The target was a Rhodobacterales protein of the polyketide cyclase/dehydrase and lipid transport family. Its binding site spanned strands and helices, combining aromatic and aliphatic side chains with several arginines.

Target sequence: MKLSANEDIEAPIDTVFRAVTDFDFFERSALRRGIDVTRTDGAKPHWSMGFDYRGKARRLEADLIEMETPSLVKFRGKMGGIYGDLDVELVPLSRNRTRLSVATVLKAESLTGKLLLQSLKLAKSKITKRYKKRVGSFAADVEKRVGAAGKRPV

The starting design was a helical minibinder of 89 residues: NDSASSLRDLRFLDSPDLQLNALGILFYTFVILAGLQDQFVKYLKEEAEKAAEEEGDEEETEEERLARIIARAYFRAFDEVDELDDAAQ

The predicted pose of the binder on its target:
Amino acid sequence: MKLSANEDIEAPIDTVFRAVTDFDFFERSALRRGIDVTRTDGAKPHWSMGFDYRGKARRLEADLIEMETPSLVKFRGKMGGIYGDLDVELVPLSRNRTRLSVATVLKAESLTGKLLLQSLKLAKSKITKRYKKRVGSFAADVEKRVGAAGKRPV
Amino acid sequence: NDSASSLRDLRFLDSPDLQLNALGILFYTFVILAGLQDQFVKYLKEEAEKAAEEEGDEEETEEERLARIIARAYFRAFDEVDELDDAAQ
């Protein structure tokens, strides 16, 4: 099952890439919300994120698979018998305009994961719409931060 | 009760702070999927319990009974996805 979104962002590619890869910011935000976040050292970290959801303790495991500044970042996430490959690609449209392409390919490792992915078949259009809305909100927040702080030369 | 808790849990992920990078998008996606999986399992259990309490139709085969239970659980889980999508707008 594949989810994807594209957004054109009024910002330089280096500015967009820094926002996409500001993992310390995500970690601090998650910790403030009671998510147990740990990260390994190194060029390709592993994150383990523990949280309570609907009365169950859950843990998402995430790996940085590839990072090519300023254009590419890839993650693999794993939880509940499902894994997903997240690909982010940036393309400069102009000096101050960047195309963000985000895709997540979901696969099942368990029978319950297979049943979930199959049962979502009728809801795929709605899940895709929600996914695109989330990516659009990210793109808008990047533009808002650039506008508020002023644009930085590369 | 469980429905209110589920909606509130999903809503905290709509915080701008958590959606600002690639790791946030990945995390959000997996939490949504976990919530949907839980809803299906919950409704499957509930429909199975209801079916056990009902006087069975002696003309209904066990396969027909299981198909009915699964279909009811599936429609309830699908309706919950609709409610979450509307609430997120």

All structures and binding outcomes described here were computed, and none was measured. Each trial made one or more swaps in the binder and was compared with the template, the best design up to that point.

## Trial 1: N21D

Given N21D, the variant was expected to bind about as well as the template. In the loop before binder helix 3, N21 had rested against target V20 and hydrogen-bonded to the backbone of target D22. Aspartate lacks asparagine's side-chain hydrogen-bond donor, but the variant could not be placed reliably, so its contacts remained uncertain. N21 stayed.

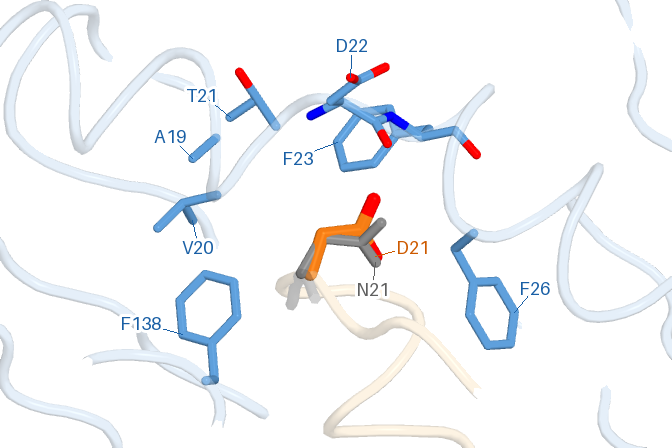
N21D near target V20, D22 and F26, with the old side chain gray, the new one orange and target residues blue. The close-ups each come from a single predicted structure, whose polar contacts are dashed; only those that persist from model to model count as bonds in the text.

## Trial 2: D82M

When introduced into helix 4, D82M improved predicted binding. The aspartate had formed a salt bridge with target K126, whereas methionine lay against target R130 and hydrogen-bonded to it through its own backbone. Binder Q39 also reached target R54, and binder Y74 reached target A123. A flexible nonpolar chain along an arginine's stem may have been worth more than the ion pair. This variant became the template.

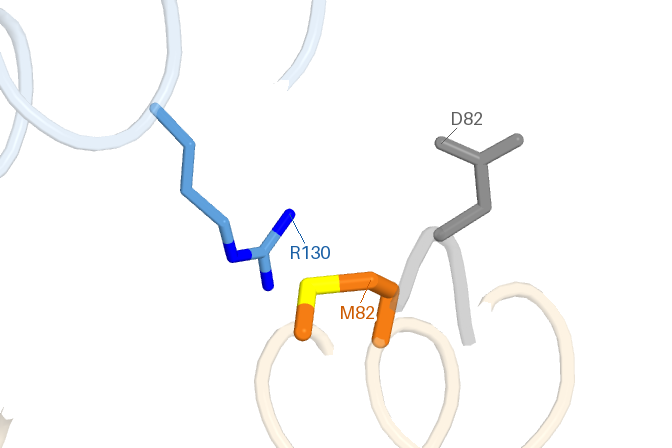
D82M beside target R130, with the old binder laid onto the new pose.

## Trial 3: D86E

With D86E in helix 4, predicted binding was comparable. Binder D86 had made a salt bridge with target R130, and the longer glutamate leaned against that arginine instead. One contact apparently substituted for the other, and the template kept D86.

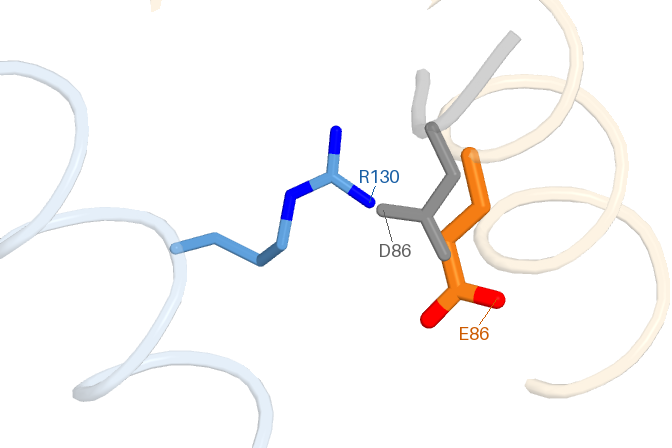
D86E beside target R130.

## Trial 4: L20G/I25Q

Given L20G/I25Q, the variant was expected to surpass the template. In helix 2, leucine had touched target F25 and D141, while glycine offered a backbone hydrogen bond to target R145. In helix 3, isoleucine had met target L86, V102 and F138; glutamine kept the F138 contact and hydrogen-bonded to target R134. Binder Q19 also gained a hydrogen bond to target D141.

Polar partners plausibly suited this charged target helix, although neither swap was tested alone. Both were carried forward.

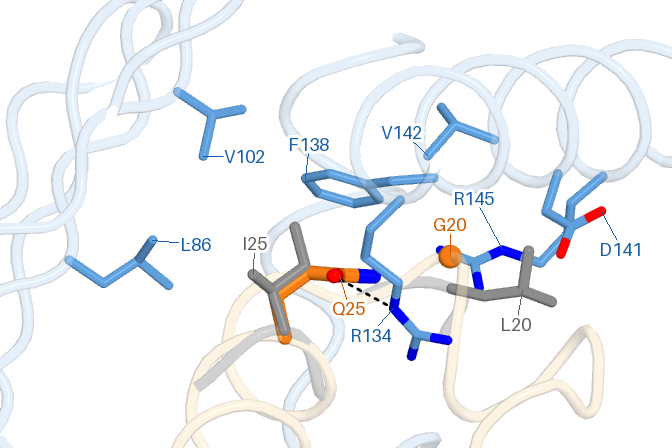
L20G/I25Q among target L86, V102, R134, F138, D141 and R145.

## Trial 5: F30L

Introducing F30L into helix 3 had little effect on predicted binding. The ring had spread across target L60, G77, K78, M79, I82, Y83 and G84, of which leucine reached only L60, G77 and K78. New contacts from binder D9 and L13 to target Y53 may have offset the smaller footprint. F30 was retained.

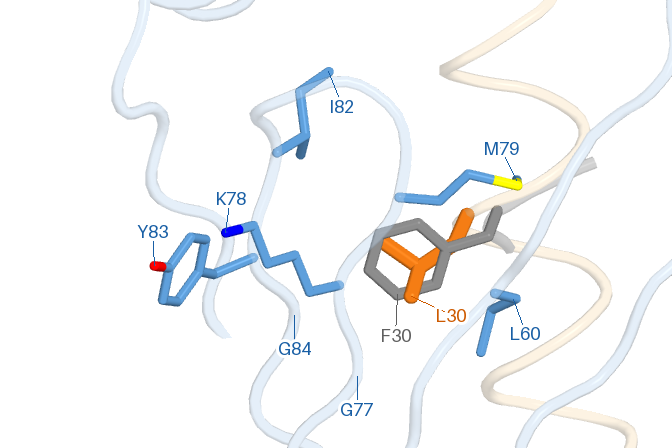
F30L against target L60, G77 to M79 and I82 to G84.

## Trial 6: D86L

With D86L, binding was expected to be comparable. Like glutamate earlier, leucine at this helix 4 position exchanged the salt bridge with target R130 for simple contact. Together, the two trials suggested that a negative charge was dispensable here. The template was unchanged.

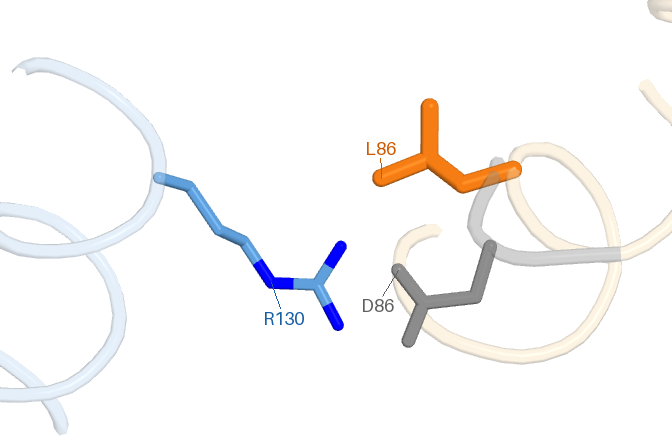
D86L beside target R130.

## Trial 7: D2S

Given D2S, the variant was expected to roughly equal the template. At the start of helix 1, neither aspartate nor serine held a lasting contact with the target, which probably explained the indifference. D2 stayed.

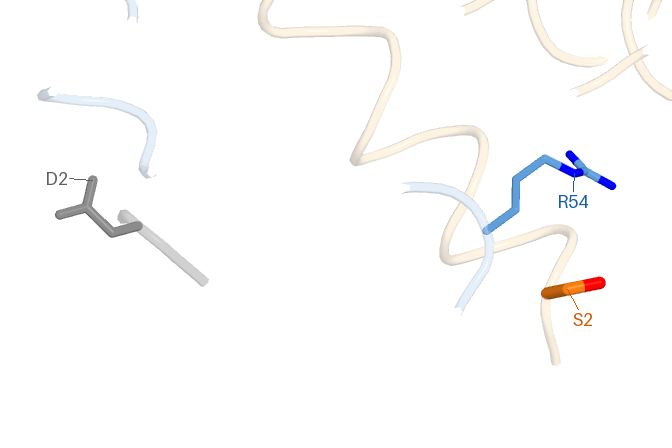
D2S and target R54, with the old binder laid onto the new pose.

## Trial 8: D14N

When introduced into helix 1, D14N improved modelled binding. Asparagine kept much of aspartate's shape without its charge, and the salt bridge with target R134 became a hydrogen bond. Nearby, binder D2, S6 and F12 gained contacts with target R54, Y53 and S29, respectively, while binder D17 lost its salt bridge with target R32.

The R134 contact alone did not explain the gain, which may have come from this wider adjustment. N14 joined the template.

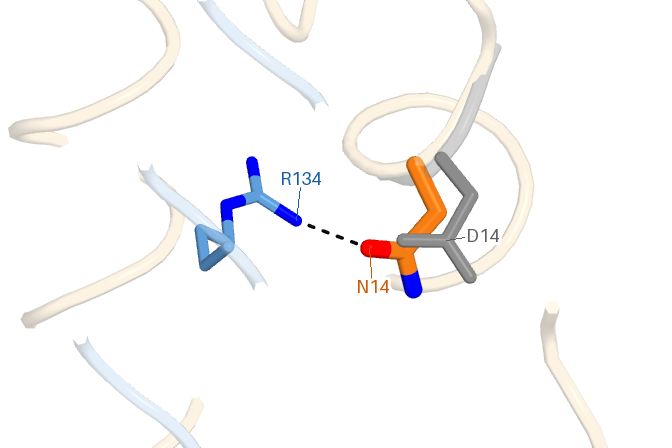
D14N beside target R134.

## Trial 9: Q37I

With Q37I in helix 3, computed binding was similar. Glutamine had hydrogen-bonded to target T112 and the backbone of target G80. Isoleucine cannot make those side-chain bonds, and instead nestled against target I82, T112 and L116. This mixed patch seemed to accept either chemistry, and Q37 was kept.

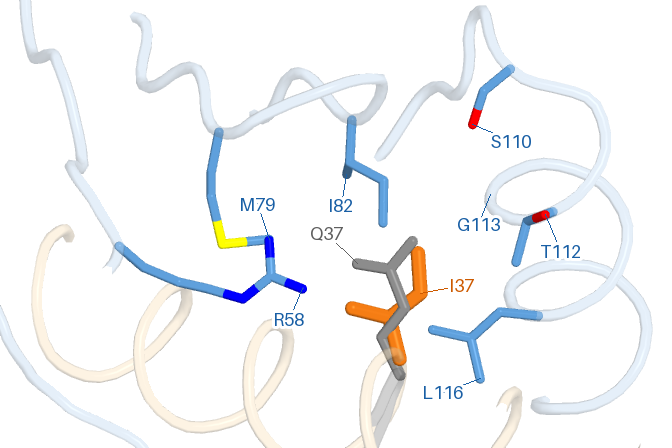
Q37I near target I82, T112 and L116.

## Trial 10: D2E

Given D2E, the variant was expected to bind much like the template. Binder D2, in helix 1, now touched target R54, and glutamate did the same. Extending the same charge by one carbon appeared to add nothing, so the swap was left behind.

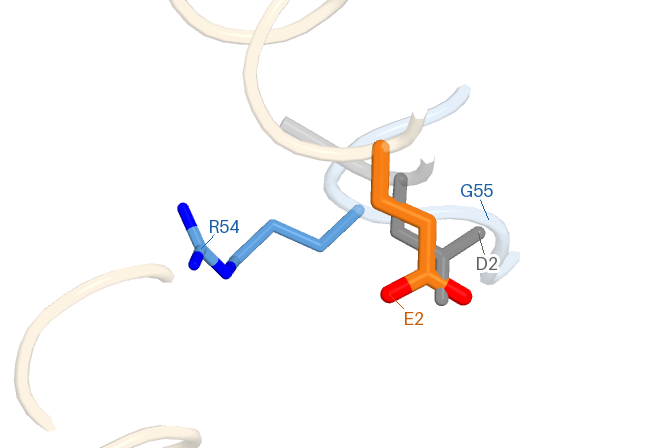
D2E near target R54 and G55.

## Trial 11: D2Y/L33A

Introducing D2Y/L33A impaired predicted binding. Tyrosine in helix 1 preserved the contact with target R54. In helix 3, however, leucine had reached target L106, whereas alanine only grazed target I82 and L116. Binder F30 also lost touch with target G84.

Since position 2 had tolerated other swaps, lost nonpolar bulk at position 33 was the likelier cause, though the paired change could not establish that. Neither swap was kept.

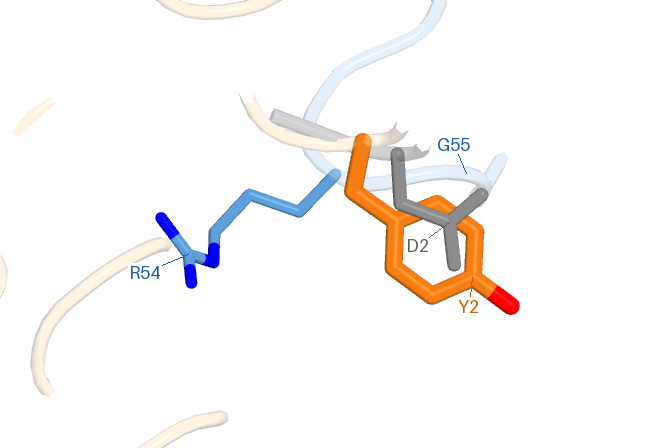
D2Y near target R54 and G55.

## Trial 12: D9L

With D9L in helix 1, binding was predicted to be better. Aspartate had only brushed target I35, F51 and D52, while leucine settled against target F51 and Y53. Binder L10 also regained contact with target Y53. A hydrocarbon side chain probably suited these aromatic rings better than a carboxylate, which is costly to remove from water and had lain near the acidic target D52. L9 entered the template.

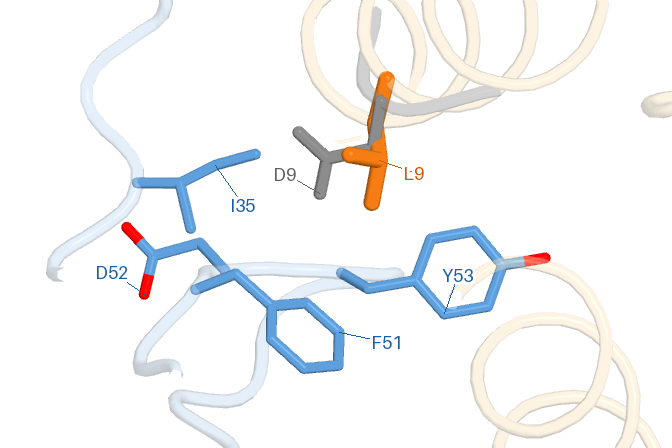
D9L among target I35, F51, D52 and Y53.

## Trial 13: S6I/L26Y

Given S6I/L26Y, the variant was expected to roughly match the template. In helix 1, serine had touched target Y53 and hydrogen-bonded to the backbone of target R54; isoleucine met target F51 instead. In helix 3, leucine had contacted target G77 and L86, whereas tyrosine lay against target E61, A62, F75 and R76 and hydrogen-bonded to the E61 and G77 backbones.

Binder L9 and L10 both lost target Y53. Gains and losses may have cancelled, but the separate effects were unknown, and neither swap was adopted.

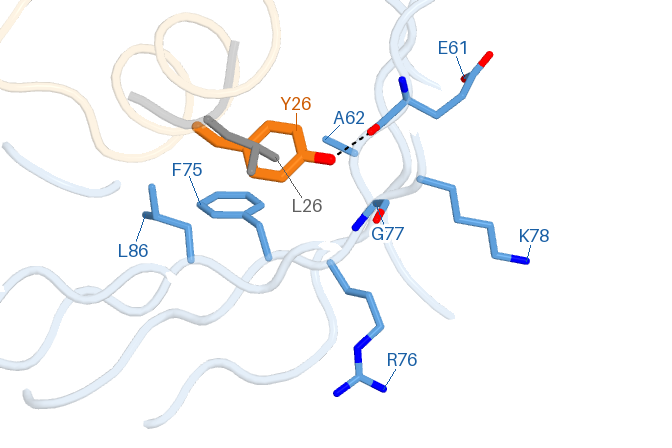
L26Y among target E61, A62, F75, R76, G77 and L86.

## Trial 14: A34W

When introduced into helix 3, A34W severely impaired predicted binding. Alanine had fitted against target R58, and tryptophan touched both R58 and target M79. However, binder Q37 lost its hydrogen bond to the target G80 backbone, and binder D38 no longer rested against target K56. The large indole probably crowded a close-fitting spot and disturbed its neighbours. A34 stayed.

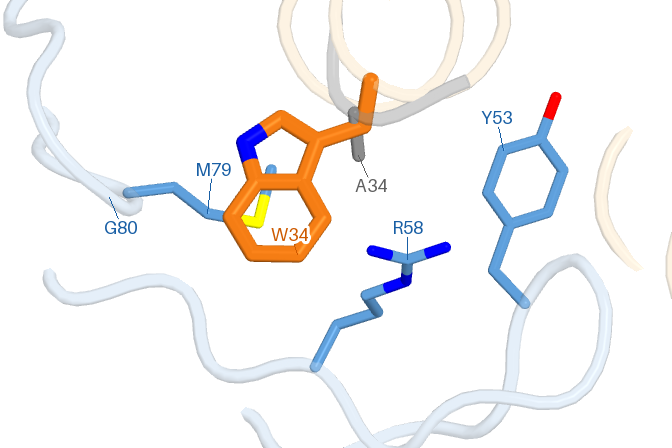
A34W near target Y53, R58, M79 and G80.

## Trial 15: L33K

With L33K in helix 3, binding was expected to be far poorer. Leucine had contacted target L106, but the variant's placement was too uncertain to assign contacts to lysine. A charge may have been unwelcome in this nonpolar spot, and a need for hydrophobic bulk would also fit the earlier variant containing L33A. L33 was retained.

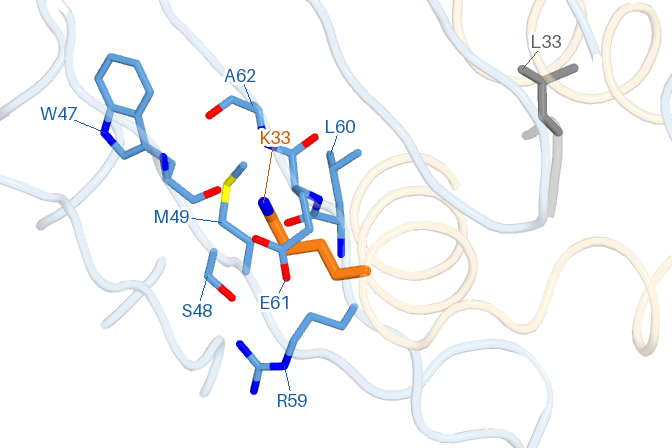
L33K with the variant laid onto the earlier design's pose, showing target W47, M49, L60 and A62.

## Trial 16: L18A/Y74F

Given L18A/Y74F, the variant was expected to surpass the template. In helix 2, leucine had touched target F25 and F26, and alanine kept only F26. In helix 4, phenylalanine met the same target residues as tyrosine: L116, S119, L120, L122 and A123. Binder F12 gained target F26, and binder Q19 gained a hydrogen bond to target R134.

Alanine may have made room for its neighbours, or removing the hydroxyl may have suited the leucine-rich patch. The two effects could not be separated, and both swaps were kept.

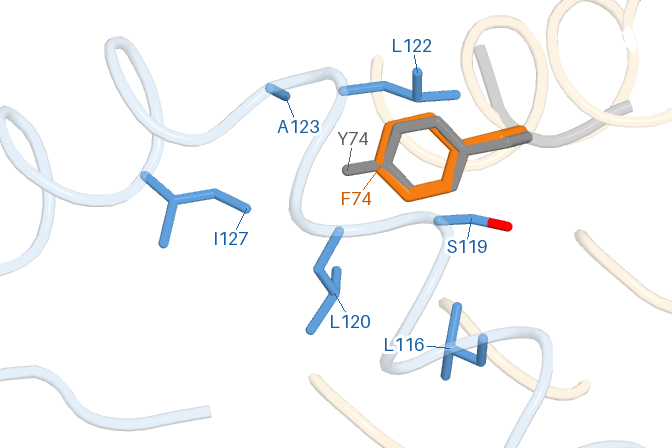
Y74F against target L116, S119, L120, L122 and A123.

## The resulting design

The best design carried D9L/D14N/L18A/L20G/I25Q/Y74F/D82M and was predicted to bind far better than the start.

Its sequence: NDSASSLRLLRFLNSPDAQGNALGQLFYTFVILAGLQDQFVKYLKEEAEKAAEEEGDEEETEEERLARIIARAFFRAFDEVMELDDAAQ

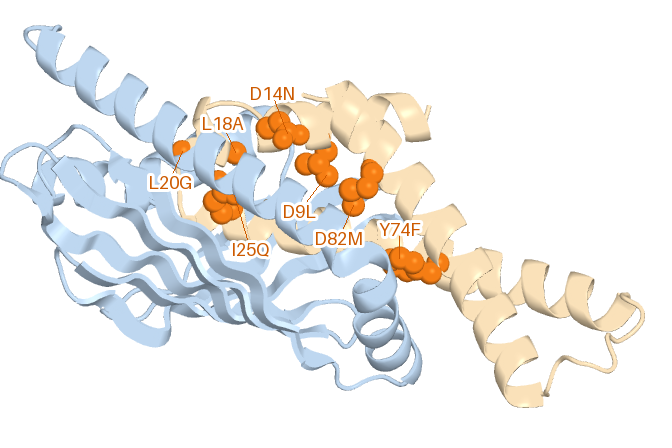
The whole final complex, with the target pale blue, the binder pale orange and side chains that differ from the start shown as orange spheres.

## What this target wanted from a binder

The predictions favored a largely nonpolar helix 3 at the heart of the interface, with binder L23, L26, F27, F30, V31 and L33 against the target's strands. On either side, they favored leucine at binder position 9 against target F51 and Y53, and methionine at 82 beside target R130. Phenylalanine at 74 covered the target's leucine-rich helix and was favored together with alanine at 18.

Around target R134, D141 and R145, the predictions favored neutral hydrogen-bonding groups, supplied by binder N14, Q19, Q25 and the G20 backbone. Salt bridges were not automatically preferable, although binder D38 retained its pairing with target K56 and R58. Binder positions 2 and 86 tolerated several side chains, while 30 accepted leucine and 37 accepted isoleucine.

The predictions argued most strongly against bulk at binder position 34 and positive charge at 33, and more tentatively against shrinking 33. They favored a small residue at 34 next to a full-sized hydrophobic one at 33.